Designing a minibinder against ribosomal protein bL12

The target was large ribosomal subunit protein bL12 from Cyanophyceae: MSVQVLEIVEQLKSLSLVETTELVKQIEDTFNIDASRYQIKVPVVTDQITDEKEVESQQTEFDVVLEEVPSNKKIAILKLIRGITGLGLKEAKDFVDSVPQTVKTGIAIAEAEDIKQQLEAVEAKVSLK

The starting binder was: SNYDRAKRRAIRIGLRVAKRLLRIAKKVNPGNPDLEEAKSIIRLIEENFKQGADLDDIIDIIEDLLEYILEIIAAA

Predicted starting complex, target first:
Amino acid sequence: MSVQVLEIVEQLKSLSLVETTELVKQIEDTFNIDASRYQIKVPVVTDQITDEKEVESQQTEFDVVLEEVPSNKKIAILKLIRGITGLGLKEAKDFVDSVPQTVKTGIAIAEAEDIKQQLEAVEAKVSLK
Amino acid sequence: SNYDRAKRRAIRIGLRVAKRLLRIAKKVNPGNPDLEEAKSIIRLIEENFKQGADLDDIIDIIEDLLEYILEIIAAA
């Protein structure tokens, strides 16, 4: 390994550590403020058991298809897709860039509607099939 | 307000760090196709930030982007 590569690695460690620490500190400050006042406990919307008990007594499996993604909402939708599908960052970006795409297949209606609602809240176009 | 200003500053710092790390990644791993993907993700973040996207979503993706670029460097 050349001396040049070792210097680059040391610069990366130094720069990354300092700037990463500053970023984490800023996020922690924001999180602490949000956590102590607003986060969570948003009972919100009647999260009563709307049918989520998904008693799969009947049949009905559905596919959730992401049809359209507004360009100004790609980050929000990408984040949701990563949470729903477990895809990595690159794969989720490719997913959102190549719509229409199937998000989930063969799931119960209660779960399909929940996913659809989450995506539509950030202005995605979603269909159930 | 003060929370939004702090989040916007964190985003700008995070993007600057990502761009510096990407330059390092390009030097130590120049043929890796993930370099162009990281660049495209930076542009997507900048576009959505300019268009008023949710700041927490942008911060979360910046954190993931930083790890992605660090993995490119580590693979060298």

All structures and binding effects were predicted by computer rather than measured.

(1) E37A+D57E was expected to leave binding about the same as the starting design, our baseline, which stayed. In helix 2, A37 lost the salt bridge to target K93 but escaped the like charge of target D94, perhaps an even trade. In helix 3, E57 still paired with target K79. The binder shifted, and its N48 lost hydrogen bonds to the backbone of target K74 and I75.

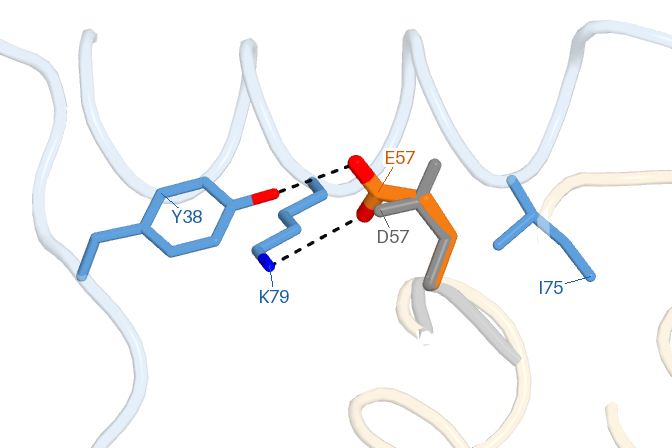
D57E near target Y38, I75 and K79, with the old binder overlaid on the new pose (old side chain gray, new orange, target residues blue). These views use one predicted model apiece and draw its polar contacts as dashes; the text goes by what most predictions agree on, which may be fewer bonds.

(2) For Y3E+R5M+I13R+I24R, all in helix 1, the predicted effect was positive, and this variant became the baseline. Positions 3 and 5 had no lasting contacts before or after. As the binder moved, position 13 left target E22 and position 24 left target I8 and L12. Those contacts seemed dispensable, but losing them did not explain the gain.

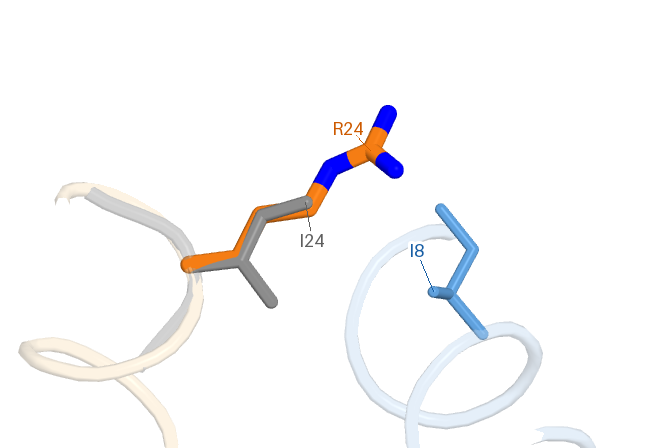
I24R near target I8, with the old binder overlaid on the new pose.

(3) D57E+D60Y+I73L was expected to hurt badly and was dropped. No reliable binding arrangement emerged. Both helix 3 aspartates had formed salt bridges with target K79, while binder I73 made no contact. Since D57E had been tolerated earlier, replacing the charge at 60 with a bulky ring was the likeliest cause.

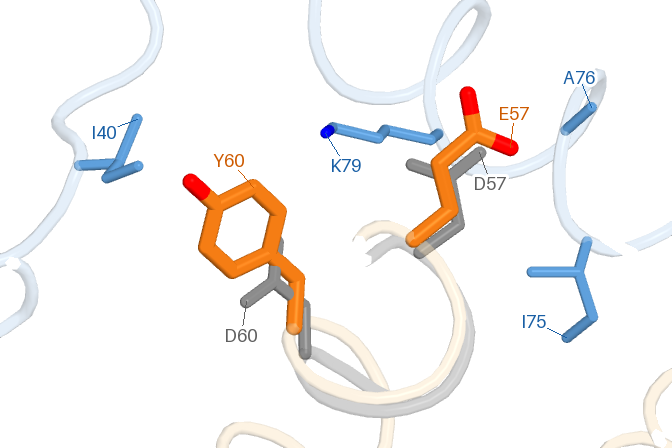
D57E+D60Y beside target I40, I75, A76 and K79.

(4) With G14M+V28I+A76F, the predicted effect was neutral and the baseline stood. These larger hydrophobic side chains, in helix 1 and at the binder's end, found no regular partners on the target, although a change of pose brought binder I61 against target K79.

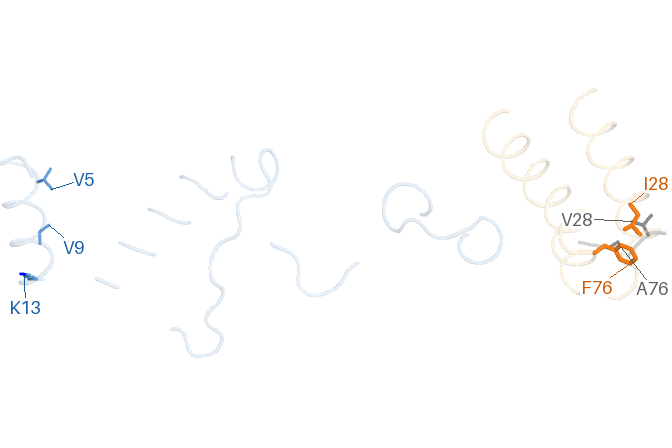
V28I+A76F with target V5, V9 and K13.

(5) I45D+I61R had a strongly negative predicted effect and was rejected. The complex could not be modelled with confidence. Binder I61 in helix 3 had rested against target I75, which I45 in helix 2 grazed. Charges probably suited this hydrophobic spot poorly, and arginine may also have been repelled by nearby target lysines.

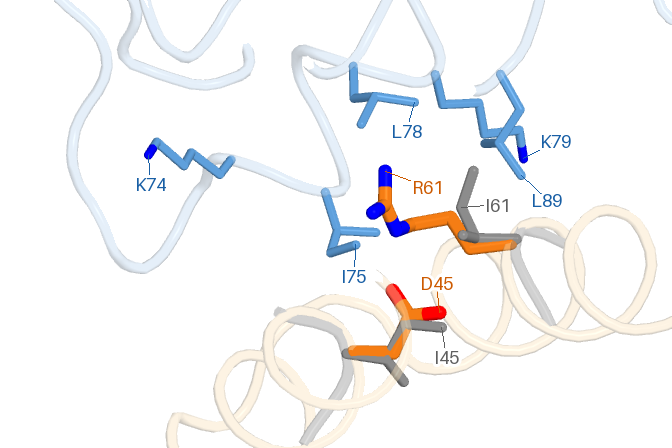
I61R+I45D overlaid on the earlier pose, near target K74, I75, L78, K79 and L89.

(6) K27Y+E37D+E63A was expected neither to help nor to hurt, so the baseline remained. Positions 27 and 63 stayed out of contact. The shorter D37 still met target K90 but lost both the K93 salt bridge and the unfavorable approach to D94, echoing the alanine. Binder S40 also lost its hydrogen bond to target K93.

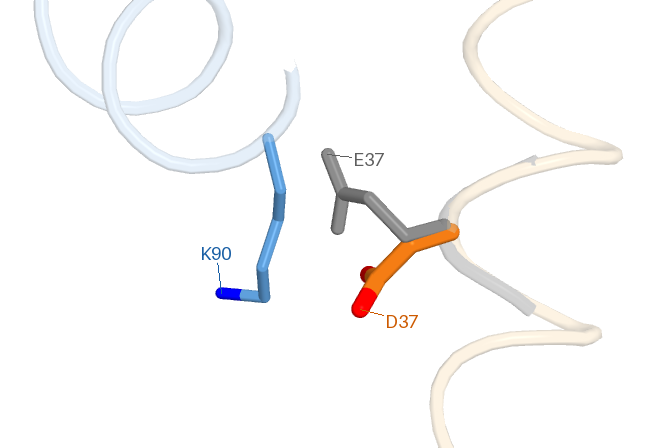
E37D beside target K90, with the old binder overlaid on the new pose.

(7) The predicted effect of D60E+E67L, in helix 3, was negative, and it was set aside. E60 preserved the salt bridge to target K79, although binder D57 no longer nestled against that lysine. The previously free position 67 now brushed target T20. These small differences did not clearly account for the decline.

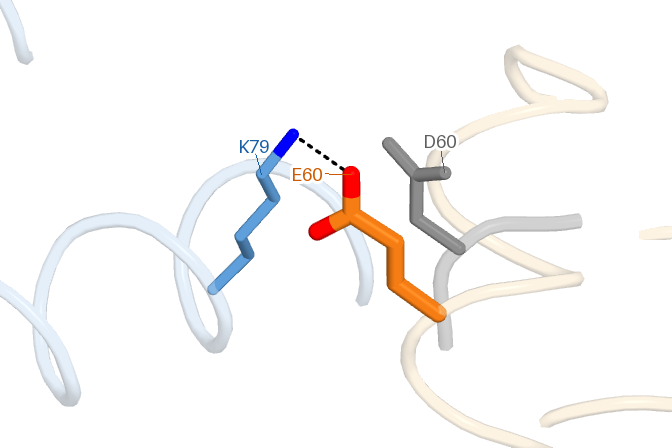
D60E beside target K79.

(8) E37Q+I62L was expected to help and became the baseline. Q37 traded the salt bridge to target K93 for packing against it, and hydrogen bonded to target D94 and the K90 backbone. Binder L44 also reached target K93, and I61 reached K79. Alanine and aspartate had relieved the repulsion without benefit, so the amide's new bonds plausibly mattered. Position 62 never touched the target, but an indirect contribution remained possible.

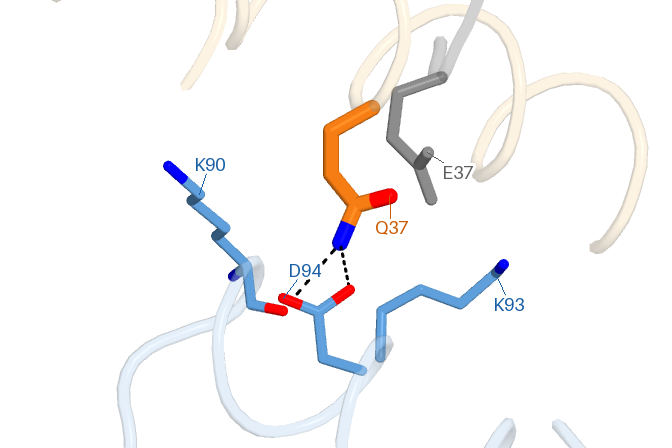
E37Q with target K90, K93 and D94.

(9) R20A+N48V+Y68W was expected to hurt greatly, and the baseline was kept. In helix 2, N48 had hydrogen bonded to the backbone of target S71, K74 and I75, where a loop enters a helix. Valine has no polar group to do this and retained only packing with I75, a likely source of the damage. A20 also lost touch with target V5 and L6, while W68 still lay against target L89 and K90.

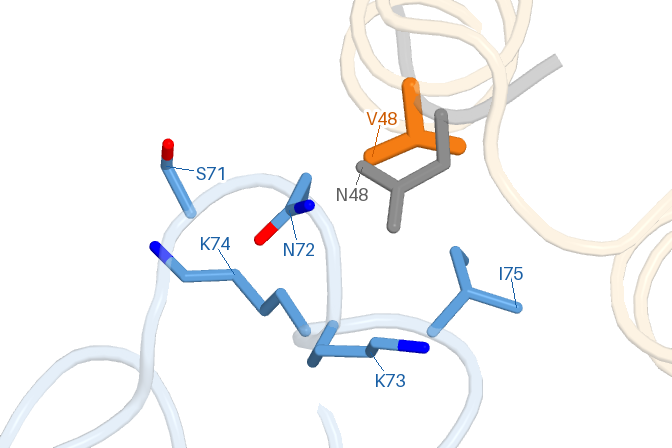
N48V beside target S71, N72, K73, K74 and I75.

(10) V17T+E63G made no appreciable predicted difference and was not kept. The binder settled a little differently, but neither position 17 in helix 1 nor 63 in helix 3 engaged the target before or after.

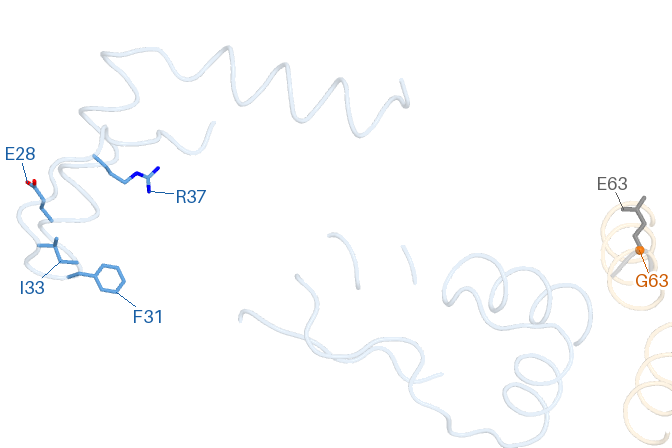
E63G with target E28, F31, I33 and R37.

(11) For R24L+Q51D+I61L, the predicted effect was sharply negative, leaving the baseline in place. L24 removed a like charge near target K13, but D51 only skimmed target N72, where glutamine had packed. L61 kept target I75 while losing L78 and K79, suggesting that isoleucine's shape mattered. Binder N48 also lost its bonds to target K74 and I75, though that loss had been tolerated in variant 1.

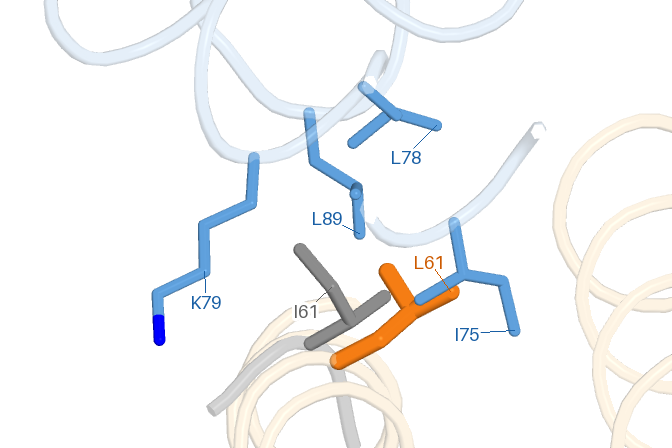
I61L among target I75, L78, K79 and L89.

(12) I45L+D56N+I59Y was expected to help, and we carried it forward as the baseline. Leucine at 45 turned a glancing contact with target I75 into proper packing, a plausible but unisolated source of the gain. In helix 3, N56 came just within reach of target K79 and Y59 made no contact. Binder D64 lost its packing with target R82 and L89 but kept its salt bridge to R82.

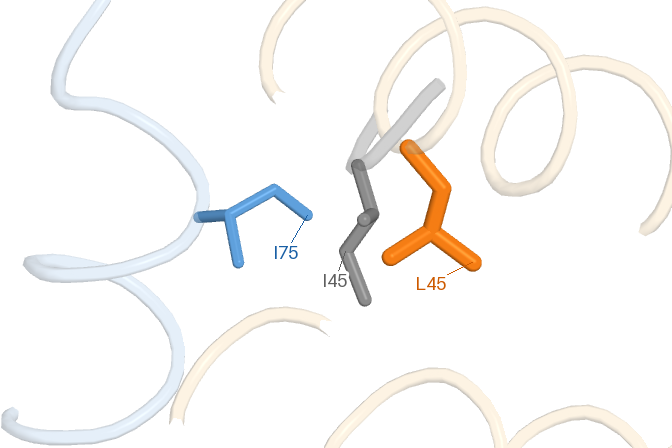
I45L beside target I75.

(13) R24K+I41T+N56F+E67P had a large negative predicted effect and was discarded. In helix 2, I41 had lain against target L89 and K93; the smaller, polar threonine hardly reached K93 and lost L89. Positions 24 and 67 remained out of contact, and F56 only brushed target K79. Lost hydrophobic packing could have been responsible, as could proline disrupting helix 3.

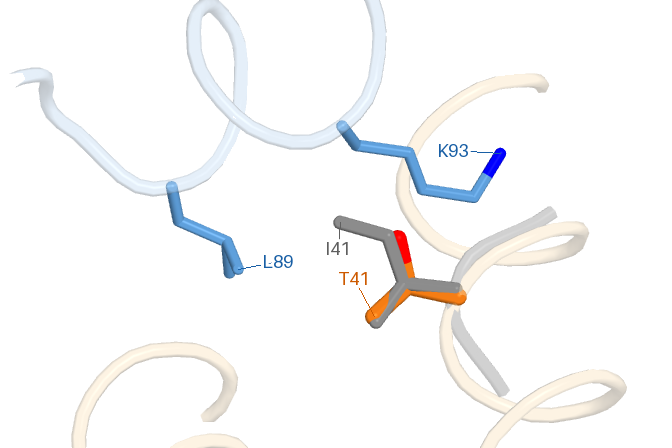
I41T with target L89 and K93.

(14) L45F+I58Y+Y59L+D64A was expected to hurt severely, so the baseline held. F45 and Y58 still touched target I75, but their rings may have crowded it: the binder moved, and its N48 lost bonds to target K74 and I75. A64 exchanged the salt bridge to target R82 for contact with L89, which binder Y68 lost. Position 59 stayed free. No single cause could be separated out.

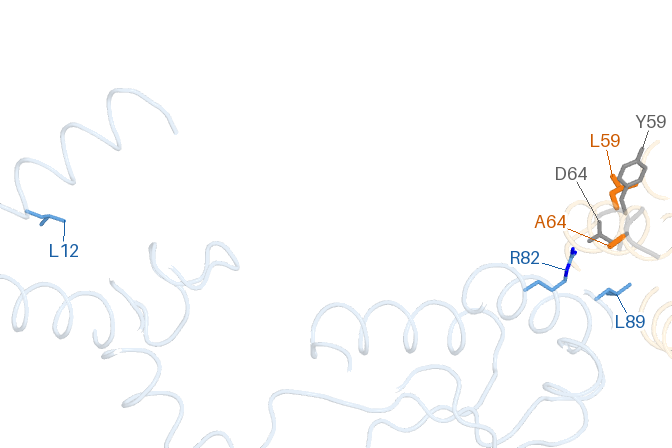
D64A+Y59L with target L12, R82 and L89.

(15) The predicted effect of I41L+N48L+I61F was very negative, and it too was dropped. The model found no trustworthy way to seat the binder. Like valine, leucine at 48 could not hydrogen bond to the target backbone. The other substitutions reshaped side chains that had fitted against target L89 and K93 (position 41) and I75, L78 and K79 (position 61), so any of them could have contributed.

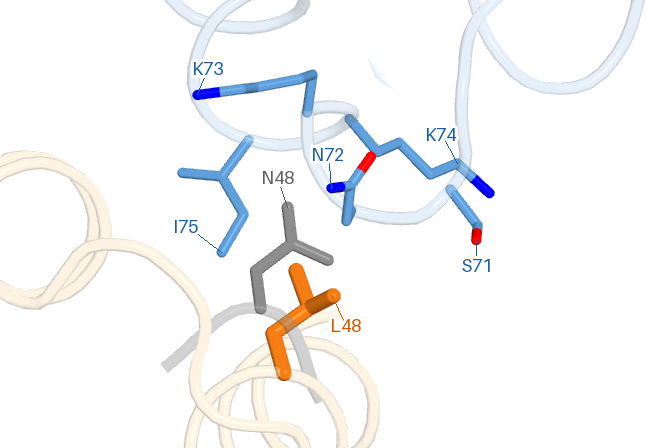
N48L beside target S71, N72, K73, K74 and I75.

(16) E63G+E67Q was expected to have essentially no effect, and the baseline was unchanged. Neither helix 3 position engaged the target with or without its charge, though binder D64 regained contact with target L89.

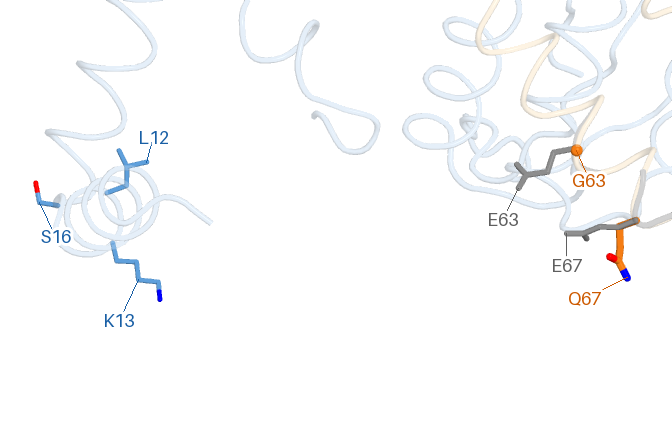
E63G+E67Q with target L12, K13 and S16.

The best design was variant 12, predicted to bind far better than the start and with a confidently modelled interface. It carried Y3E+R5M+I13R+I24R, E37Q+I62L and I45L+D56N+I59Y: SNEDMAKRRAIRRGLRVAKRLLRRAKKVNPGNPDLEQAKSIIRLLEENFKQGADLNDIYDILEDLLEYILEIIAAA

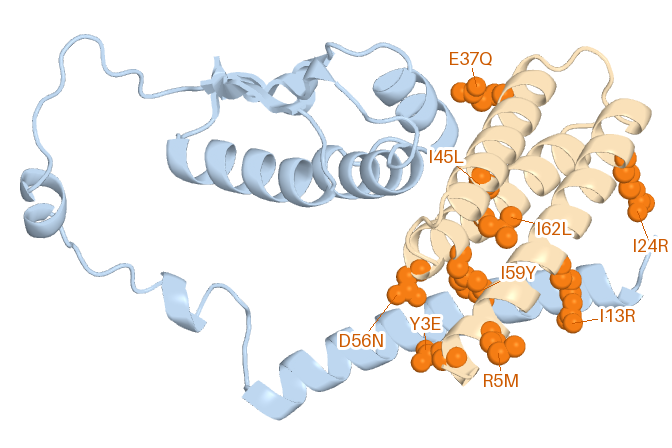
The whole final complex, with the target pale blue, the binder pale orange and side chains that differ from the start as orange spheres.

The predictions favored a binder that used helices 2 and 3 to cover target I75, L78 and L89 with aliphatic side chains: I41, L44, L45, I58, I61 and L65, with the ring of Y68 alongside. Around these, the preferred binder offered amides and hydroxyls: N48 to the target backbone at S71, K74 and I75, Q51 against target N72, Q37 to target K90 and D94, and S40 to target K93. Binder acids completed the rim, with D57 and D60 facing target K79, D64 facing R82, and D34 facing K90.

Because substitutions came in groups, the warnings were inferences too. The predictions argued against hydrophobic replacements for binder N48, charges or bulky rings around target I75, replacing binder I41 or I61 even with leucine, and removing the acids at 60 or 64. Binder positions 14, 17, 27, 28, 63 and 76 tolerated the changes tried, with no predicted gain.